Mutating a nanobody against a Planctomycetaceae thioesterase family protein

Our target is a thioesterase family protein from Planctomycetaceae: MGFLHHSNFLSYFEVGRTELFRAQGGNYRRMEELGLFFVVAQFTVRFRKPARYDDLLTLNTSISRITPAKLEHHYELLRGTDLICLADSVLACVDSTGQVQRIPNNLVQMTSDL

Our starting binder is this nanobody, numbered sequentially rather than by an antibody scheme: QVQLQESGGGLVQAGGSLRLSCAASGTPLSEYDIGWYRQAPGKQREWVAGITKGNILMYADFVKGRFTISRDNAKNTVFLQMNSLKPEDTAVYYCNRMEGGGGPSSGPWGKGTQVTVSS

The two are predicted to dock like this:
């Protein structure tokens, strides 16, 4: 099949948000030491155009919202300036028992102005 | 284990360009997600750009529009084209695998390649 399968996009989005978290000084190991984890609570994907395996696609990932216990991301997948796909995710901060917990202060911040 | 070697750094004036290379031995780079990272003196290493094995490109906000990552499978090499360089881009640049969940490989890191941008 010459087209990218839509299931591949979720793994790309995961890589994007993880590198954004780390680029902003985030530290998953520090979170684990505090007994805290992010889990996916919601993921929405809107496909605008098909993409081929050999297309050069750029993924833009940004934090769209931070609440006391949730971290939301927005994703844009582009071919040049041509929008292929939009997506949004909601991550919830939980402890090892699955109970929702507060995101530690200053662990995550909106840094799109850099 | 993949062994990566960085090259192509140097001294340039602000506004100039450099092309960094990340060459691999022992295994095809096409099988890995590869990231470029940088570390300025006294700062933590930070992610700059990435390319997945499926050729998805990703950039940190501070380099968008200025840097371009690419892969040449025939040369088993990943490149970082850096244009419109600024003094704040001065750092040692490293490449490494982006492992599951998108973090850098636990190791090993190479020696890196120094990029120095003068005003």

Nothing here rests on a measurement; every structure and every effect on binding is a prediction.

We begin with the binder carrying D33Y and I56R, which is predicted to fall far short of the starting design, our running best. Binder D33, in CDR1, only grazes target V15, but I56, in CDR2, nestles among target Y12, L57, L59 and L77. The mutant cannot be placed reliably on the target. A charged arginine in that greasy patch is the likely trouble, although the tyrosine may contribute. We keep neither mutation.

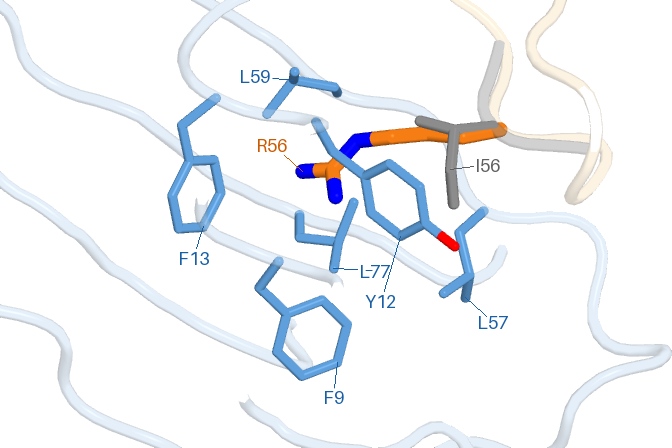
I56R laid onto the earlier pose, with the old side chain gray, the new one orange, and target F9, Y12, F13, L57, L59 and L77 blue. Each close-up shows one of several predicted models, with close polar atoms joined by dashes; the text follows the consensus of the predictions, so the two can differ.

Against the running best, the M58F mutant loses heavily on predicted affinity. Binder M58, also in CDR2, lies against target V15 and L59, and with phenylalanine there, no dependable binding arrangement emerges. Both side chains are hydrophobic, so shape probably matters: methionine can bend into a space that a rigid ring may not fit.

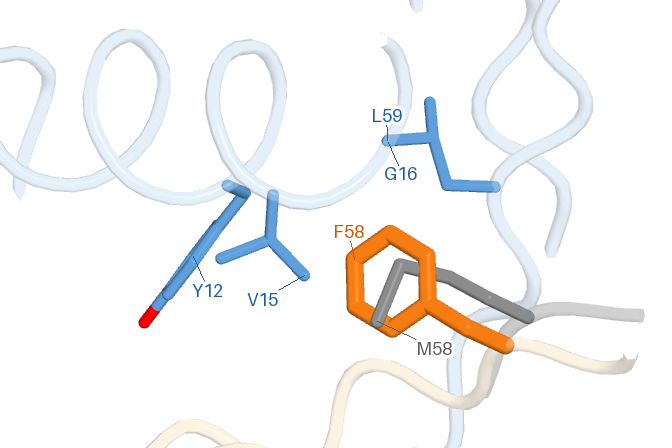
M58F, with target Y12, V15, G16 and L59.

Next come N55T and M58I, and modelled binding is greatly diminished. Binder N55, in CDR2, only brushes target D55, L56 and L57, while M58 has its hydrophobic contacts to lose. The mutant's placement is again uncertain. Both new side chains branch close to the backbone and may crowd the site, but we cannot separate their effects.

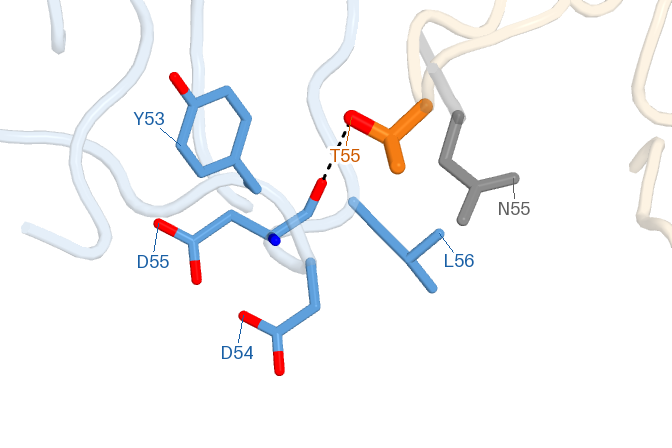
N55T, with target Y53, D54, D55 and L56.

Applied to the running best, G54V and G101S are together predicted to be about neutral. In CDR2, valine turns a glancing approach into real packing against target L4, Y12 and Y53. In CDR3, serine skims target E14 much as glycine does, and the backbone of binder G102 gains a hydrogen bond to target R22. The added contacts bring no clear benefit, so we stay with the starting design.

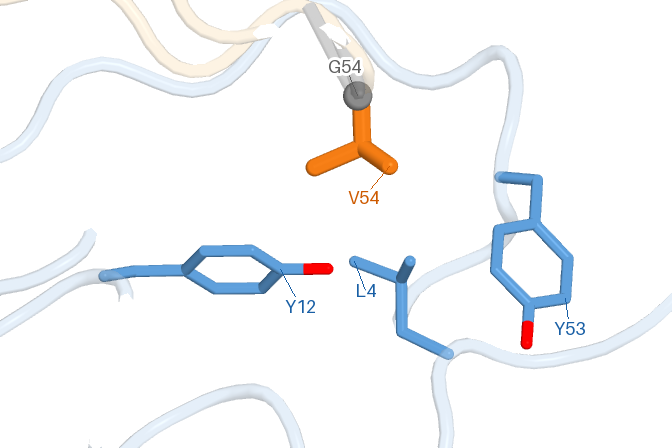
G54V, with target L4, Y12 and Y53.

After G102N, in CDR3, computed binding moves upward. The local contacts hardly explain it: glycine sits loosely by target T18 and R22, and asparagine just as loosely by R22 and Y28. Elsewhere, binder T52 settles against target Y12 and binder M98 against target V15, while binder K64 loses its hydrogen bond to target N60. Perhaps replacing glycine restrains the loop and adjusts how the nanobody sits. This mutant becomes the running best.

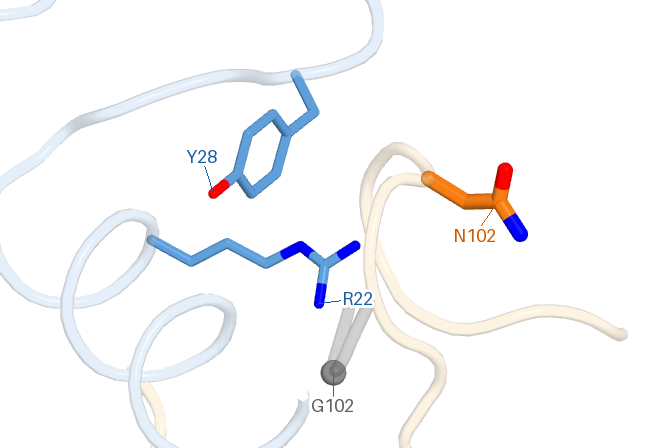
G102N, with the old binder laid onto the new pose beside target R22 and Y28.

The mutant with T52I and N55H is predicted to be a stronger binder than the running best. In CDR2, isoleucine keeps threonine's contact with target Y12 and extends it to V15, as suits a more hydrophobic side chain. Where asparagine makes little contact, histidine rests against target L4 and Y12 and hydrogen bonds to Y12 and the backbone of target D55. Its own backbone pairs with that of target L57. Binder Y37 gives up a hydrogen bond to target E19, and binder M98 leaves target V15. Either mutation could supply the gain, and we carry both forward.

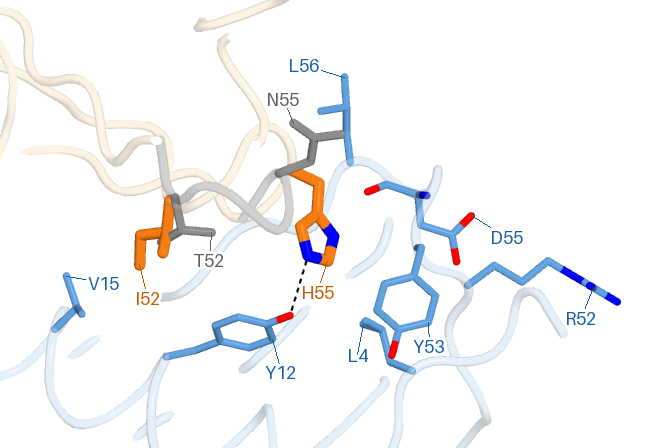
N55H and T52I, with target L4, Y12, V15, R52, Y53, D55 and L56.

Now take the binder carrying Y59S, which is expected to underperform the running best. Binder Y59, in CDR2, leans on T58 in a target strand. Serine loses that contact and only grazes target L114, and binder D61 ends up near the like charge of target D113. Lost packing and repulsion could both contribute.

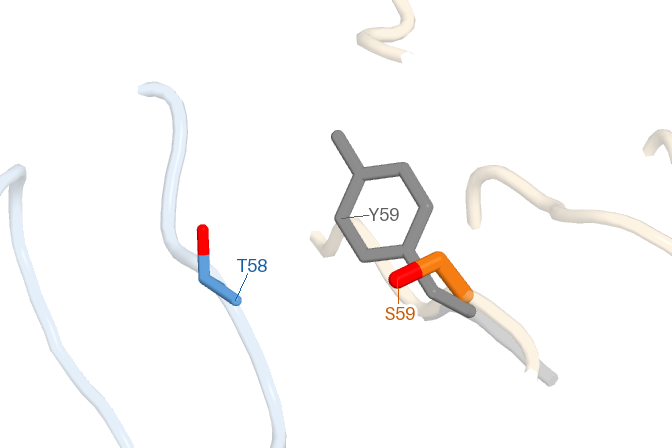
Y59S, with target T58.

Against the running best, the mutant with H55G and N102G loses badly on predicted affinity. It removes the histidine ring from target L4 and Y12, undoes the helpful asparagine near target R22, and has no trustworthy pose. Glycines may also loosen both loops, but this pair cannot tell us which loss matters more.

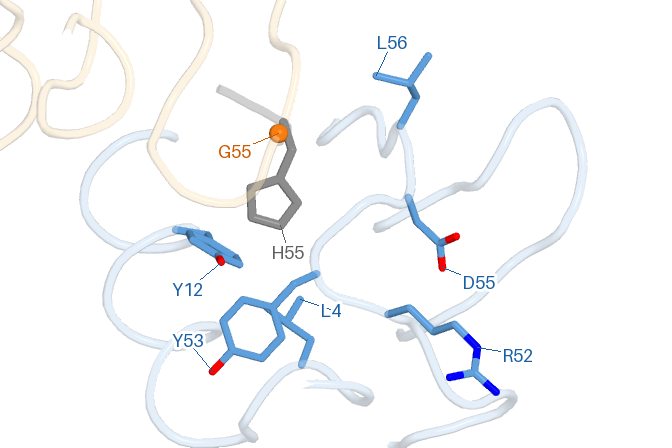
H55G from the double mutant, with target L4, Y12, R52, Y53, D55 and L56.

With I52T and G101D, modelled binding is diminished. Binder G101 offers a backbone hydrogen bond to target R22; aspartate instead forms a salt bridge with target R17 and hydrogen bonds to E14 and T18, while sitting close to E14's negative charge. Threonine at binder position 52 loses target V15. Binder Y37 and M98 regain their earlier contacts, but H55 loses its packing with target L4 and its hydrogen bonds to target Y12 and L57. The gains seem not to cover the repulsion and the loosened CDR2.

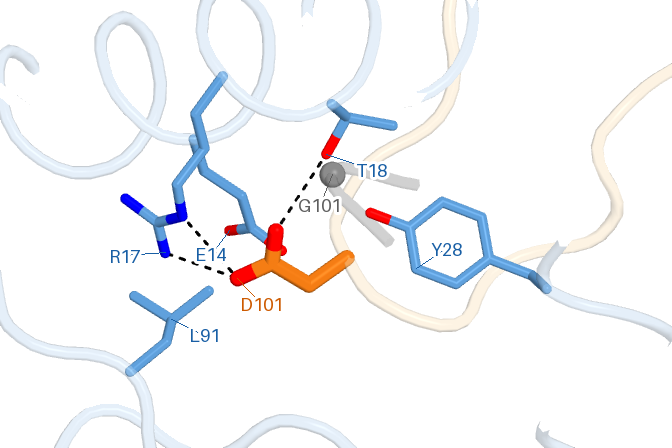
G101D, with the old binder laid onto the new pose beside target E14, R17, T18, Y28 and L91.

Applied to the running best, N102Q is roughly neutral for predicted binding. Asparagine lightly touches target R22 and Y28, whereas glutamine makes a backbone hydrogen bond to R22. Either amide apparently serves, which fits the idea that this position acts through the shape of the loop. We keep N102.

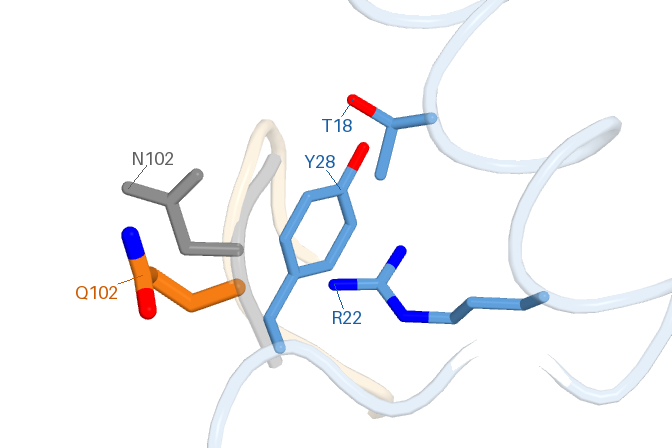
N102Q, with target T18, R22 and Y28.

After H55G alone, computed binding moves sharply downward. The histidine's packing with target L4 and Y12 disappears along with its hydrogen bonds, leaving faint contact with target L56 and L57. So losing this side chain is enough for a large drop. Even the backbone pairing with target L57 goes, suggesting that the ring helps hold this stretch of CDR2 in place.

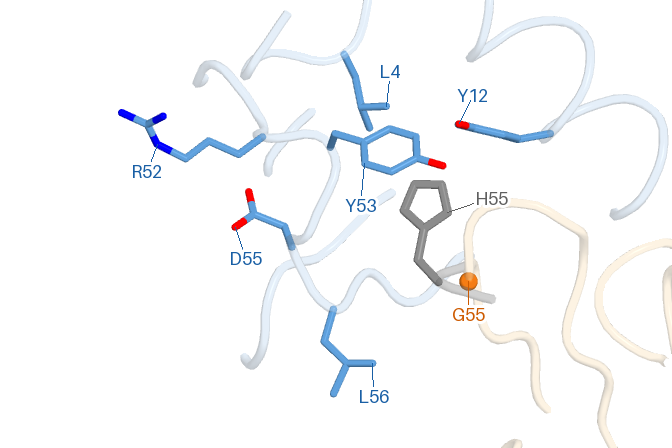
H55G alone, with target L4, Y12, R52, Y53, D55 and L56.

The P104G mutant is predicted to bind much like the running best. Proline and glycine at this CDR3 position both just skim target R22. Since the most constrained residue can give way to the most flexible, rigidity here seems to matter little. Proline stays.

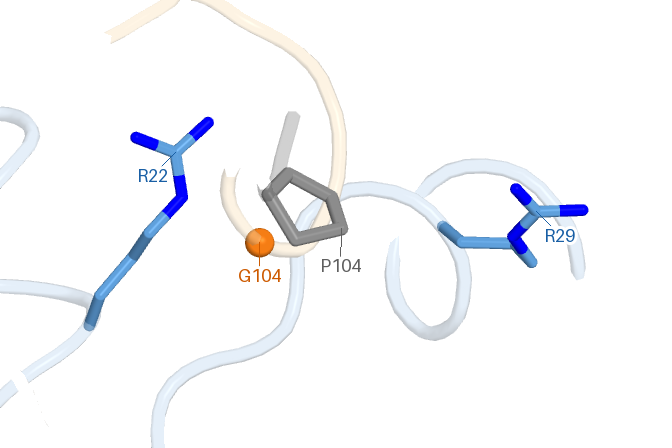
P104G, with target R22 and R29.

Here is the binder carrying I56Y and P104E, which is expected to bind far less well than the running best. It cannot be placed with any certainty. Binder P104 is peripheral and tolerates glycine, so suspicion falls on replacing I56, which fits among target Y12, L57, L59 and L77. Tyrosine may be too large and polar for that patch, though we cannot clear the glutamate.

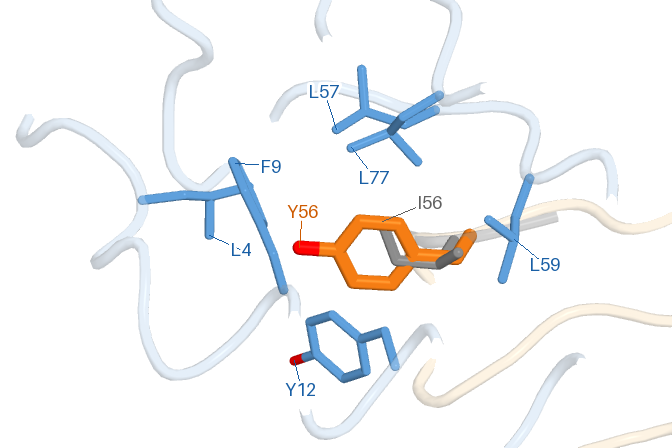
I56Y, with target L4, F9, Y12, L57, L59 and L77.

Against the running best, the mutant with G54R and Y59W loses on predicted affinity. Arginine, like the glycine before it, makes only slight contact with target L56. Tryptophan, despite its size, makes less contact with target T58 than tyrosine does. That poorer fit is a plausible cause, although neither mutation is tested alone.

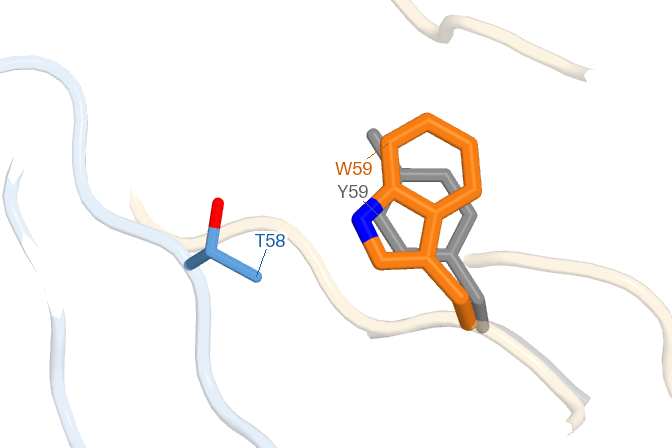
Y59W, with target T58.

Next is G101Y, and modelled binding is greatly enhanced. The backbone hydrogen bond to target R22 survives, and the new side chain lies against the target's helical residues Y28 and E32, with a hydrogen bond to E32. Binder H55 also gains packing with target Y53. Tyrosine seems well matched here, offering a ring to an aromatic neighbour and a hydroxyl to a carboxylate. This becomes the running best.

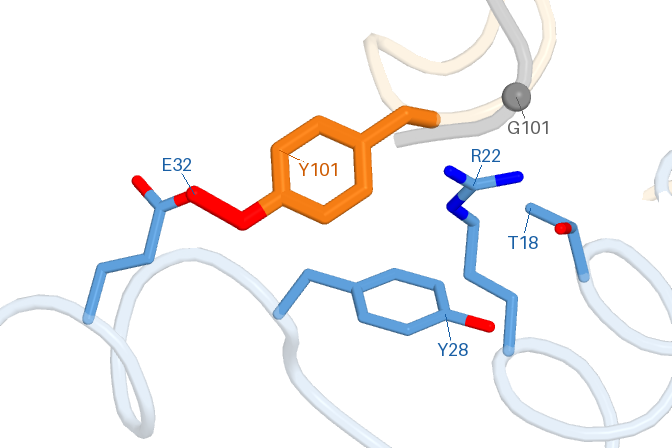
G101Y, with target T18, R22, Y28 and E32.

Applied to that design, P104Y is predicted to disfavor binding strongly. Proline now has no lasting contact with the target, while tyrosine reaches target R29. But binder Y101 loses its backbone hydrogen bond to target R22, which bonds to the backbone of binder E99 instead. The bulky ring may win its contact by pulling CDR3 out of a better arrangement.

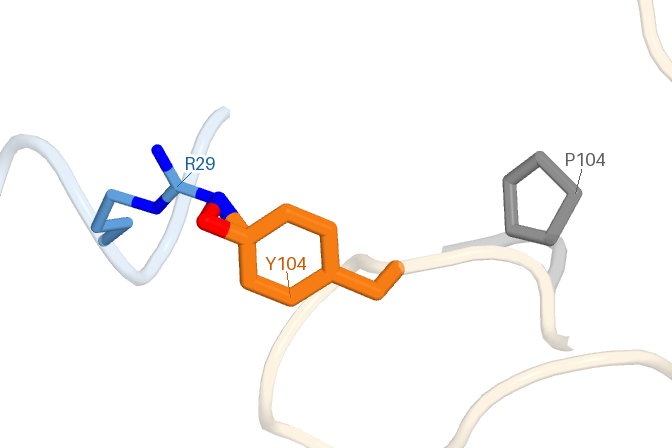
P104Y, with the old binder laid onto the new pose beside target R29.

After Y59L and N102D, computed binding moves steeply downward. Leucine gives up target T58 and merely brushes L114. Aspartate trades a light touch on target R22 for a salt bridge with R29. In the binder's framework, W47 gains contact with target L114 and K64 a hydrogen bond to target N60, while in CDR2, M58 loses target G16. Weakened contact with target T58 recurs with every replacement of Y59, making it a likely contributor.

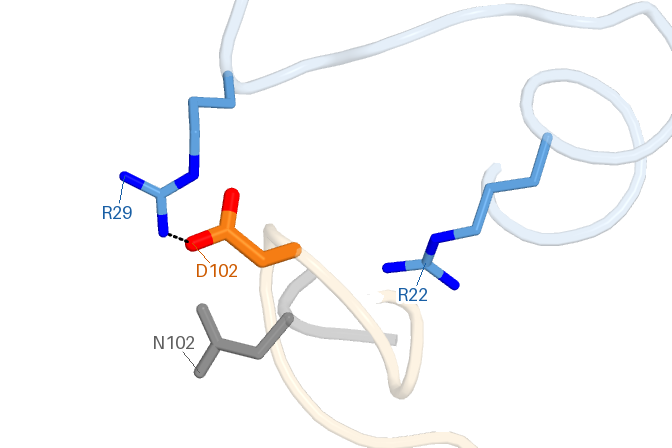
N102D, with target R22 and R29.

The mutant with N102G and G103D is predicted to be a weaker binder than the running best. Both original CDR3 residues only graze target R22. Now D103 forms a salt bridge with target R29, while target R22 meets binder P104 and the backbones of G102 and E99, losing its bond to binder Y101. As with P104Y, a rearranged loop may cost more than the new contacts return, and we keep neither mutation.

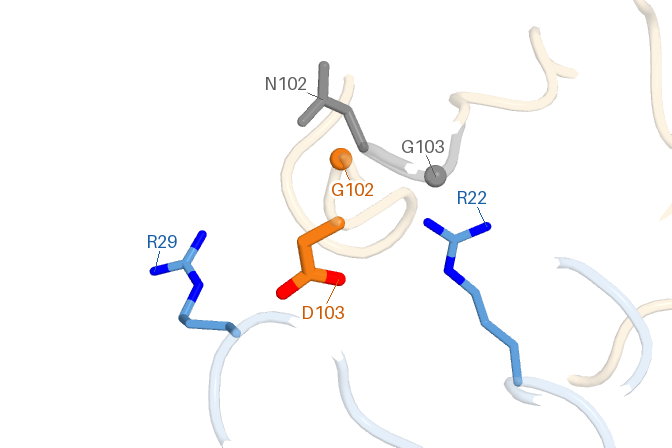
N102G and G103D, with target R22 and R29.

The best design overall therefore carries T52I, N55H, G101Y and G102N. It has a confidently modelled interface and is predicted to bind far better than the start. Its sequence is: QVQLQESGGGLVQAGGSLRLSCAASGTPLSEYDIGWYRQAPGKQREWVAGIIKGHILMYADFVKGRFTISRDNAKNTVFLQMNSLKPEDTAVYYCNRMEGYNGPSSGPWGKGTQVTVSS

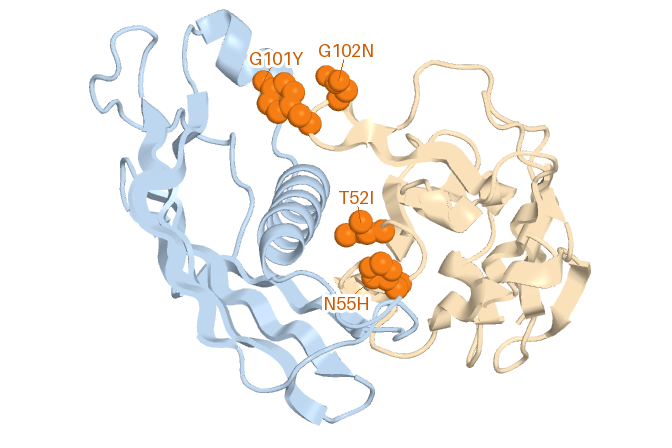
The whole final complex, with the target pale blue, the binder pale orange, and side chains that differ from the start as orange spheres.

So what does this target want from a binder? The predictions favor a closely fitted CDR2, with the backbone of binder H55 and L57 paired against the target strand that holds L57 and L59. Around that pairing, they favor hydrophobic isoleucines at binder positions 52 and 56, histidine at 55 against target L4 and Y53, flexible methionine at 58, and tyrosine at 59 against target T58. In CDR3, they favor tyrosine at 101, reaching target Y28 and E32 while its backbone holds target R22, and a neutral amide at 102. Binder W47 and M98 also meet target E19, and binder R71 meets target D54 and L56, but no mutant tests them.

The predictions argue against removing the histidine at binder position 55, replacing the tyrosine at 59, or putting an aromatic ring at 58 or 104. More tentatively, because the evidence comes from paired mutations, they argue against charge or extra bulk at 56 and acidic residues from 101 to 104. Above all, they favor additions that preserve the existing fit, since even mutants with a new salt bridge fare worse when established contacts slip.